Nanobody substitutions against kinesin light chain

The target is kinesin light chain.

Target sequence: MYGKKGQYEQAIKYYEESLKMNKLVYQDEPHPNVANTFNDLGNVYNAYKQYDQAIKCYEESLMMSKLIYQDEPHPDVAAPLDGLGLAYNAKGQYEMAIKYHEESLKLNKLIYQDEPHPSIADSFNNLGLTYRYKGQYEQAIRYYEESLKINKLIYHIEPHPIVAVSFNNLGLAYRAKGQYDQAINYLIQALKLLS

Starting nanobody, numbered sequentially rather than by an antibody scheme: QVQLQESGGGLVQPGGSLRLSCAASGSIDSIRFMGWYRQVPGKERELVATITSNGKTLFADSARGRFTISRGNAKNTVYLQMNNLKPEDTAVYYCWSRLGFLDSPETWGQGTQVTVSS

Here is the predicted structure of the unmutated complex.
């Protein structure tokens, strides 16, 4: 059995073989399957902490998706934008991360017409995360609260792990602000959902 | 091999227009993407516009609505029409081509200076 590093290298090999096949099938023309494969490869590089390679893959996915869908909002455009946001955040380039996550949020709101949806909640959570790393805890809390509100509407308050993640993120942000009573309250709620 | 020859840069007043051209030669039947990047000193090159071999186009937000990209005749010439130019458009503009997906061979032109007075 491969270790965690070996799992990432196997996934990269799988996606590289998939891209070779895509070149034969689609003759290097932009296609949703190719765009999605580059996005998935970006996710693997990002998890492997190879952020420059992840960014290249997400940029290719984004370019292809924009060429395919033009001005129409589409999830295949929003996904690599979130990937870019996560990669730039991991590199400490918070303004770039915010730019990409805000663009993804704008698209997701257009796609889902302001109905509660996991992609919108994820966009808010990612903005909250980036603002927390940037040290802007009040803004982080506002975004985390929006994410929590949406996740509660989708999943009901008890059954889904994502609600516990929202509570944990709020607890961490309140702790960073020095508001320890609120932080403890949220962290206890997160632990109750995970047990 | 692909070679790219750019022309059309220069000095222009704000609100003015400029047309860049790029002629590709060599193994041009394999080119999948052509387009333009620009670079301000001290910053990374950024995409301005691209056009695919089947005519689909993509623009950076800063160019959308002001710039157009088009293909010429069978010589594989690509034009960037830049309208309503602003001082922040001042940069070296590079013609760019790529034969296919990421990791496919790229070719860059030498660049042409566009300067918008302020």
């Amino acid at each position: 059995m491969y270790g965690k590093k070996g799992q990432y290298e196997q996934a990269i090999k799988y996606y590289e073989e998939s891209l070779k096949m895509n070149k034969l099938v689609y003759q290097d023309e932009p296609h949703p399957n190719v765009a999605n494969t580059f996005n998935d490869l970006g996710n693997v590089y990002n998890a492997y902490k190879q952020y420059d390679q992840a960014i290249k893959c997400y940029e290719e996915s984004l370019m292809m998706s924009k060429l395919i869908y033009q001005d129409e909002p589409h999830p295949d455009v929003a996904a690599p934008l979130d990937g870019l946001g996560l990669a730039y955040n991991a590199k400490g380039q918070y303004e770039m991360a915010i730019k990409y996550h805000e663009e993804s949020l704008k698209l997701n709101k257009l796609i889902y017409q302001d109905e509660p949806h996991p992609s919108i909640a994820d966009s808010f959570n990612n903005l909250g995360l980036t603002y927390r790393y940037k040290g802007q805890y009040e803004q982080a809390i506002r975004y985390y609260e929006e994410s929590l509100k949406i996740n509660k509407l989708i999943y009901h308050i008890e059954p889904h792990p994502i609600v516990a993640v929202s509570f944990n993120n709020l607890g961490l942000a309140y702790r960073a602000k020095g508001q320890y009573d609120q932080a403890i309250n949220y962290l206890i709620q997160a632990l109750k959902l995970l047990s | 091999q692909v070679q790219l020859q750019e022309s059309g840069g220069g000095l222009v007043q704000p609100g003015g227009s400029l047309r860049l051209s790029c002629a590709a030669s060599g193994s041009i039947d394999s080119i999948r993407f052509m387009g333009w990047y620009r670079q301000v000193p001290g910053k990374e090159r950024e995409l301005v516009a691209t056009i695919t071999s089947n005519g689909k186009t993509l623009f950076a937000d800063s160019a959308r609505g002001r710039f157009t990209i088009s293909r010429g005749n069978a010589k594989n010439t690509v034009y960037l029409q830049m309208n309503n130019l602003k001082p922040e458009d001042t940069a070296v503009y590079y013609c760019w081509s790529r034969l296919g997906f990421l990791d496919s061979p790229e070719t860059w032109g030498q660049g042409t200076q566009v300067t918008v007075s302020s």

All structures and binding outcomes here are computed predictions, and none has been measured at the bench.

1. Thr52→Phe/Asn54→Arg/Leu58→Trp/Leu102→Asn gives a poorer predicted binder, so the starting sequence remains the working design. In the original CDR2, Thr52 rests on target Leu67, Asn54 hydrogen-bonds to target Glu29, and Leu58 lies across target Met63, Lys66 and Leu67. In CDR3, Leu102 meets target Phe38, Lys56 and Glu60, with a backbone hydrogen bond to the last. The variant cannot be placed reliably on the target. Three larger side chains may crowd CDR2, but no single substitution can be blamed.

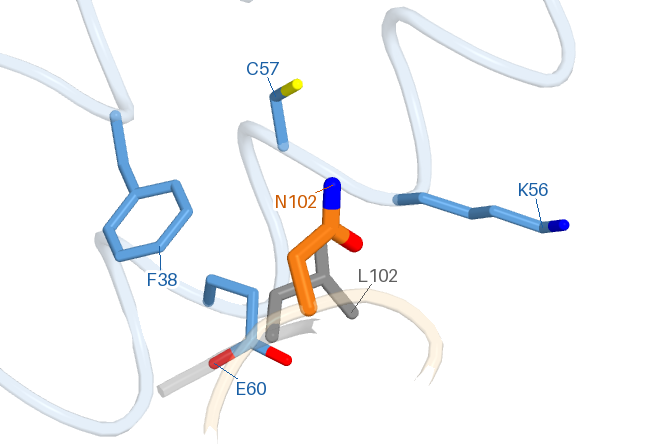
Leu102→Asn beside target Phe38, Lys56 and Glu60, with the old side chain in gray, the new one in orange and target residues in blue. Throughout, dashed lines are the polar contacts of just the one model drawn; the text counts only contacts that most of the models share.

2. Asn54→Arg/Leu102→Glu ranks lower and is dropped. The modelled placement is again uncertain. A glutamate at binder position 102 could be repelled by target Glu60, and would be a poor partner for target Phe38. However, this step shares Asn54→Arg with the previous one, so the arginine is just as plausible a cause.

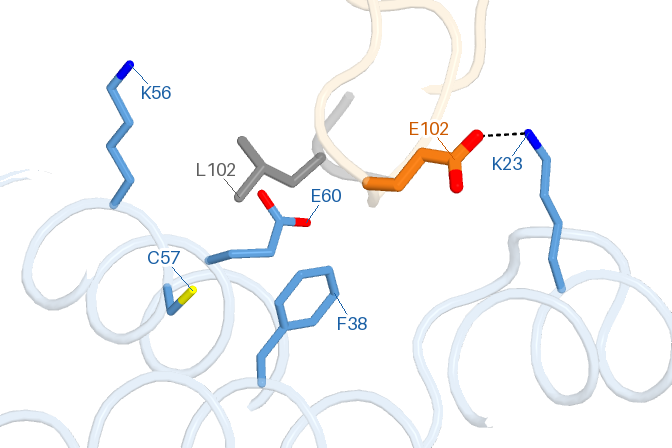
Leu102→Glu with target Lys23, Phe38, Lys56 and Glu60.

3. With Leu102→Arg alone, the ranking is about the same, and leucine stays. Arginine could in principle lay its long stem against target Phe38 and pair with target Glu60, but there is no trustworthy structure to confirm that. The result does suggest that this CDR3 position need not be strictly hydrophobic.

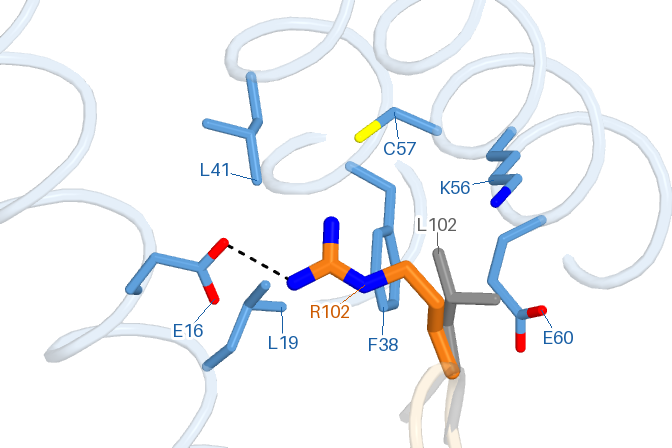
Leu102→Arg among target residues including Glu16, Leu19, Phe38 and Glu60.

4. Arg32→Lys/Asn54→Ser makes no appreciable difference and is not kept. Arg32, in CDR1, engages a target loop, forming a hydrogen bond to the Gln27 backbone, a contact with Asp28 and a salt bridge with Glu29. Lysine keeps the first two but loses the salt bridge, while binder Ser54 only grazes the Glu29 that asparagine had bonded to. These links to target Glu29 therefore seem to be worth little, as is common for polar contacts that compete with water.

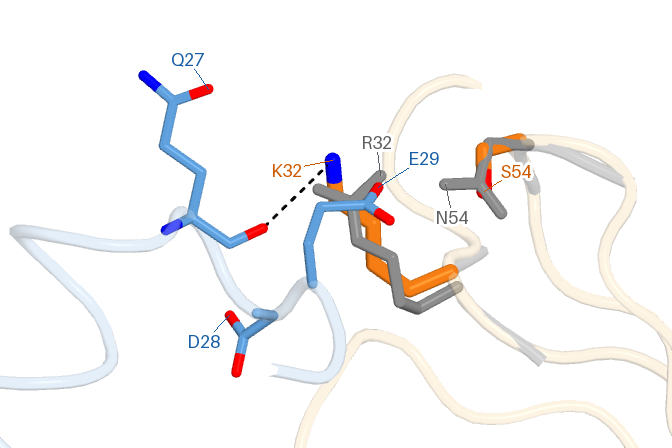
Arg32→Lys/Asn54→Ser next to target Gln27, Asp28 and Glu29.

5. Phe33→Leu/Lys56→Ile/Thr57→Asn/Ser104→Glu is a predicted loss, and the working design is unchanged. Phe33 in CDR1 sits against target Pro30, Met63 and Leu67, and the binder's Lys56 in CDR2 also leans on that leucine. Binder Thr57 only skims target Leu67 and Gln70, as Ser104 in CDR3 does target Lys23. Removing the aromatic ring may leave the hydrophobic patch less well covered. With four substitutions and no dependable placement, that remains a guess.

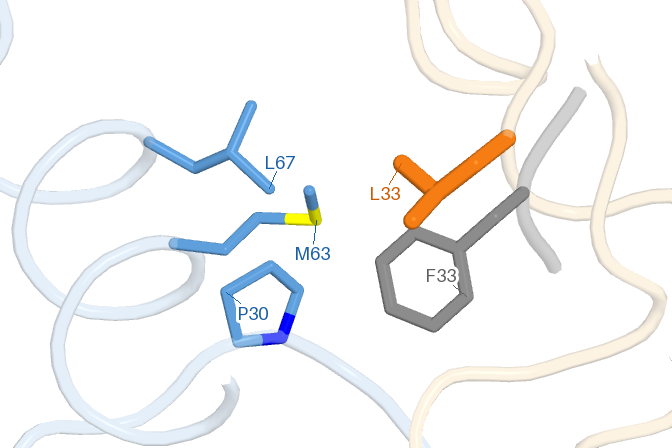
Phe33→Leu with target Pro30, Met63 and Leu67.

6. Arg32→Glu is a better predicted binder and becomes the working design. The new CDR1 glutamate lies against target Asp28, Glu29 and Pro30, giving up arginine's salt bridge and its bond to the Gln27 backbone. Binder Ser53 also loses its hydrogen bond to target Glu29. These contacts do not explain the gain, since an acid now sits beside two acids. Elsewhere, a like-charge approach between framework Asp61 and target Glu103 disappears, so a shift in how the whole nanobody sits may contribute.

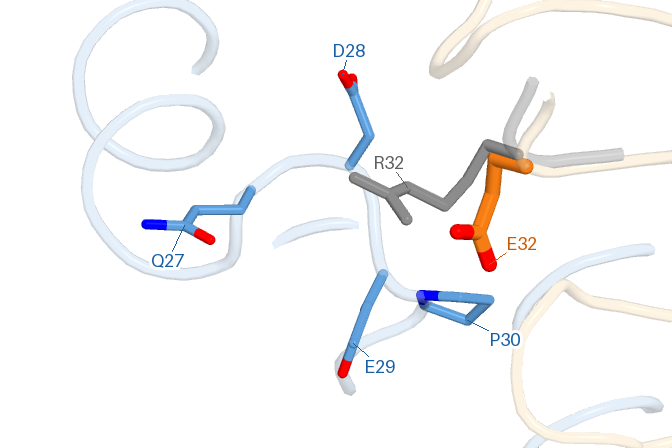
Arg32→Glu alongside target Gln27, Asp28, Glu29 and Pro30.

7. Leu102→Phe ranks lower than the new working design and is discarded. The ring still touches target Phe38 but lies toward Leu19, Lys23 and Val34, leaving target Lys56 and Glu60 and breaking the backbone hydrogen bond. Binder Glu32, Phe33 and Leu58 also lose contact with target Glu29, Pro30 and Leu67, respectively. A rigid ring here probably disturbs the fit in a way that leucine or flexible arginine can avoid.

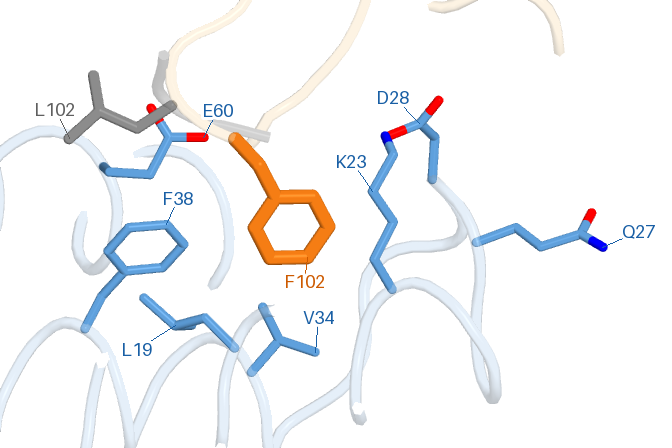
Leu102→Phe with target Leu19, Lys23, Val34, Phe38 and Glu60.

8. Ile28→Thr/Leu58→Ala/Phe101→Trp/Pro105→Glu brings a predicted gain, and all four substitutions carry forward. In CDR3, Phe101 was nestled among target Asn22, Lys23, Asp28, Val34, Phe38 and Met64. Tryptophan keeps those neighbours, reaches target Leu19 and hydrogen-bonds to the target Gln27 backbone, in place of the earlier backbone bond to Asp28. In CDR2, Ala58 retains target Lys66 and Leu67 but releases Met63, which binder Leu47 and Thr50 now touch. Thr50 also picks up target Leu67, while binder Leu102 loses target Phe38 and its bond to Glu60. The larger ring may fill its pocket better, and the smaller alanine may let the target helix settle closer, but neither effect is isolated. Binder positions 28 and 105 make no lasting target contact before or after.

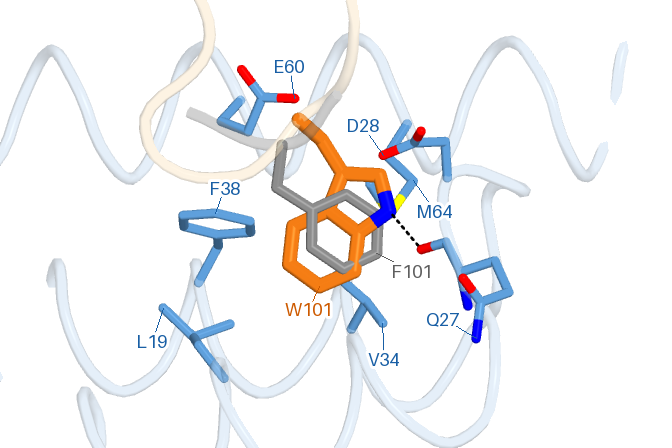
Phe101→Trp among target Leu19, Gln27, Asp28, Val34, Phe38 and Met64.

9. Ala58→Ser produces a large predicted loss, so alanine stays. Both residues touch target Lys66 and Leu67, and the contacts alone do not account for the difference. A likely reason is that serine pushes a hydroxyl against leucine and the hydrocarbon stem of lysine, where it sheds water without gaining a hydrogen bond to the target.

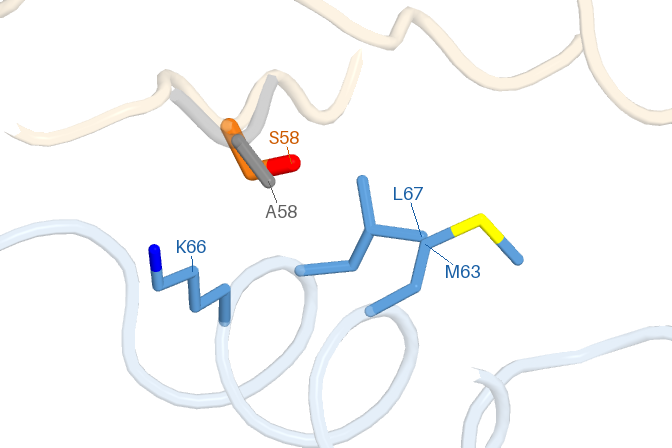
Ala58→Ser beside target Met63, Lys66 and Leu67.

10. Thr57→His leaves the ranking essentially level, and threonine is retained. The backbone of this CDR2 residue hydrogen-bonds to target Gln70 in both versions, and histidine adds a side-chain bond to the same glutamine. Presumably the extra bond does little more than replace those that both groups would make with water.

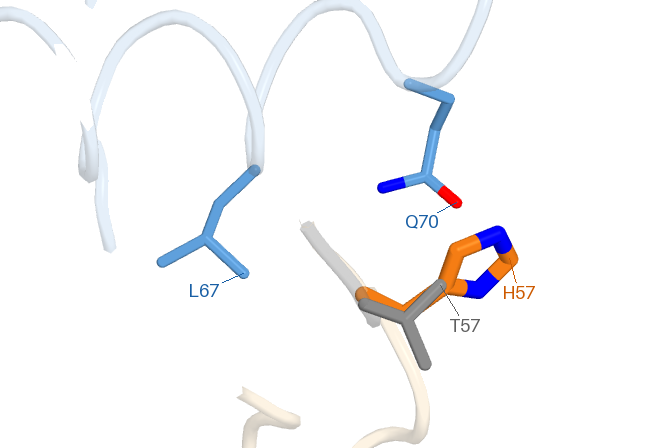
Thr57→His with target Leu67 and Gln70.

11. Lys56→Ser/Trp101→Phe is a far poorer predicted binder and is rejected. Binder position 56 only brushes target Leu67 and Gln70 with either side chain. Returning to Phe101 forfeits target Leu19 and swaps the bond to Gln27 for the old backbone bond to Asp28. In addition, binder Thr57 loses its bond to target Gln70, and framework Arg64 comes close to the like-charged target Lys66. Together with step 8, this points toward tryptophan as important, though it never changes on its own.

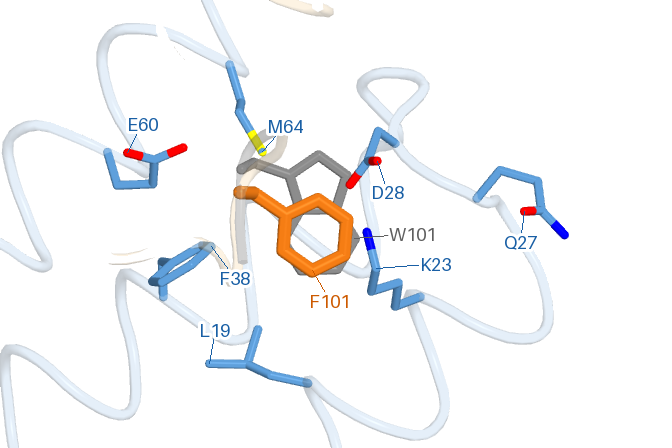
Trp101→Phe with target Leu19, Lys23, Gln27, Asp28, Phe38 and Met64.

12. Gly100→Arg ranks far lower, and glycine is kept. This CDR3 residue directly precedes Trp101 and makes only glancing contact with target Asp28. One might expect arginine to form a salt bridge there, yet the variant has no well-defined position on the target. There may be no room for it, or the loop may need glycine's backbone freedom to seat the tryptophan.

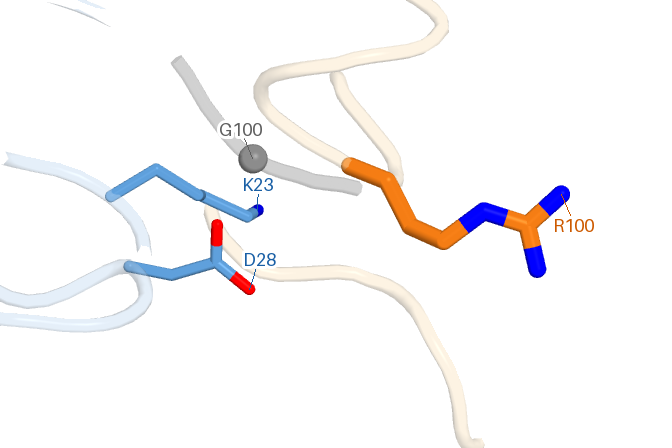
Gly100→Arg, superimposed on the earlier design's pose, with target Lys23 and Asp28.

13. For Gly100→Glu, the result is a large predicted loss, and the working design stands. Glutamate might have paired with target Lys23 or been repelled by target Asp28, but the structure is too uncertain to tell. Since opposite charges both fare badly, size or backbone geometry is a likelier explanation than charge.

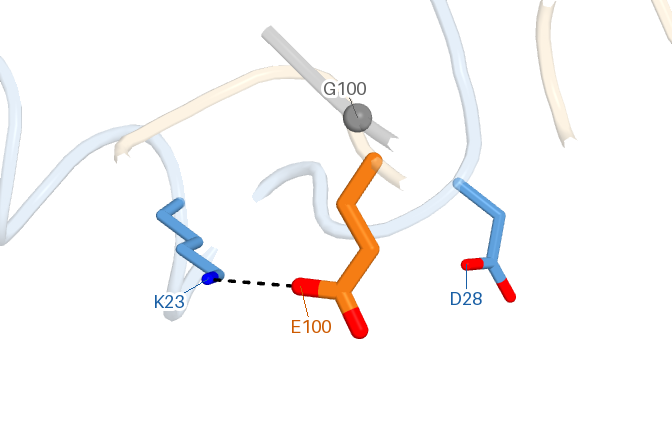
Gly100→Glu near target Lys23 and Asp28.

14. Thr52→Ile ranks higher and joins the working design. Threonine at this CDR2 position touched only target Leu67, whereas isoleucine spans Leu67 and Pro30. Binder Phe33 and Thr50 lose their own contacts with that leucine. Isoleucine keeps threonine's branched shape while replacing the hydroxyl with hydrocarbon, which probably suits the nonpolar surface between the target's loop and helix.

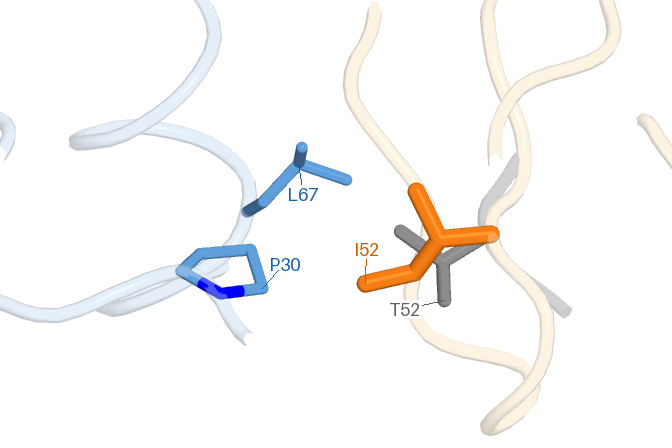
Thr52→Ile with target Pro30 and Leu67.

15. Ile52→Tyr makes a poorer predicted binder, so isoleucine remains. Tyrosine keeps target Pro30 and Leu67, extends to Asp28 and Glu29, and hydrogen-bonds to their backbone. Binder Phe33 even regains target Leu67. The added contacts do not explain a loss. Perhaps accommodating the bulky ring and its hydroxyl against the acidic loop costs more than the new bonds return.

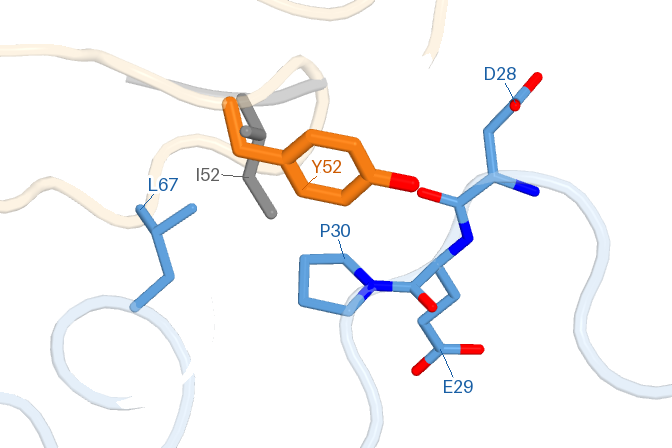
Ile52→Tyr beside target Asp28, Glu29, Pro30 and Leu67.

16. Phe33→Tyr/Leu99→Gly yields a predicted gain, and both are adopted. In CDR1, Phe33 was touching only target Met63, while tyrosine covers Met63 and Leu67. In CDR3, Leu99 scarcely reached target Asp28, and glycine has no persistent contact. Better coverage of the helix could be responsible, as could a more adaptable loop ahead of Trp101, and this step cannot separate the two.

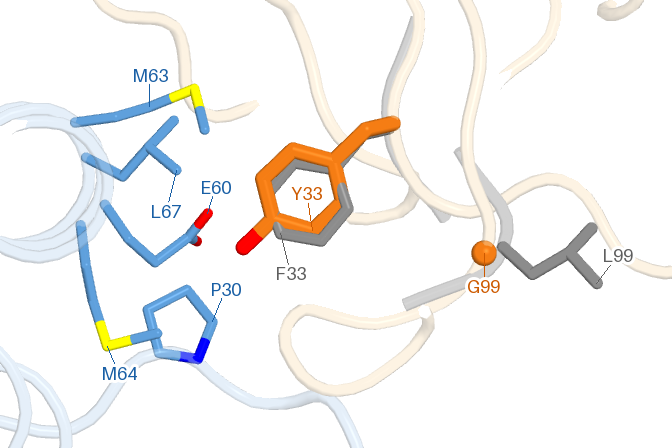
Phe33→Tyr/Leu99→Gly with target Pro30, Glu60, Met63, Met64 and Leu67.

The best design overall is the one from step 16, a far better predicted binder than the start, with a confidently modelled interface. It carries Ile28→Thr/Arg32→Glu/Phe33→Tyr/Thr52→Ile/Leu58→Ala/Leu99→Gly/Phe101→Trp/Pro105→Glu.

Final sequence: QVQLQESGGGLVQPGGSLRLSCAASGSTDSIEYMGWYRQVPGKERELVATIISNGKTAFADSARGRFTISRGNAKNTVYLQMNNLKPEDTAVYYCWSRGGWLDSEETWGQGTQVTVSS

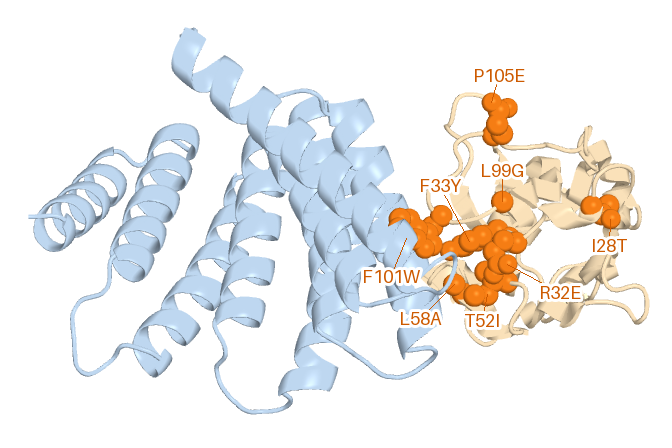
The whole final complex, with the target in pale blue, the binder in pale orange and side chains that differ from the start as orange spheres.

The predictions favor a binder that covers two largely hydrophobic areas of this target. The pocket lined by target Leu19, Val34, Phe38 and Met64 takes a large aromatic at binder position 101, apparently best as tryptophan, flanked by glycine at 100 and leucine at 102. The patch around target Pro30, Met63 and Leu67 takes a branched aliphatic at binder position 52, an aromatic at 33 and a small nonpolar residue at 58. Of the new residues at these sites, only Ile52 earns its gain as a single substitution.

Polar contacts surround these areas in the final model. Binder Arg98, Arg64, Glu44 and Glu46 form salt bridges with target Glu60, Asp71, Lys91 and Lys99, respectively, although no step tests them. At binder position 32, glutamate is favored over arginine despite the acidic target loop nearby.

The predictions disfavor long charged side chains at binder position 100, serine at 58, tyrosine at 52 and phenylalanine at 102. Extra hydrogen bonds from positions 52 and 57 bring no predicted benefit, so a close nonpolar fit appears to count for more here than added polar contacts.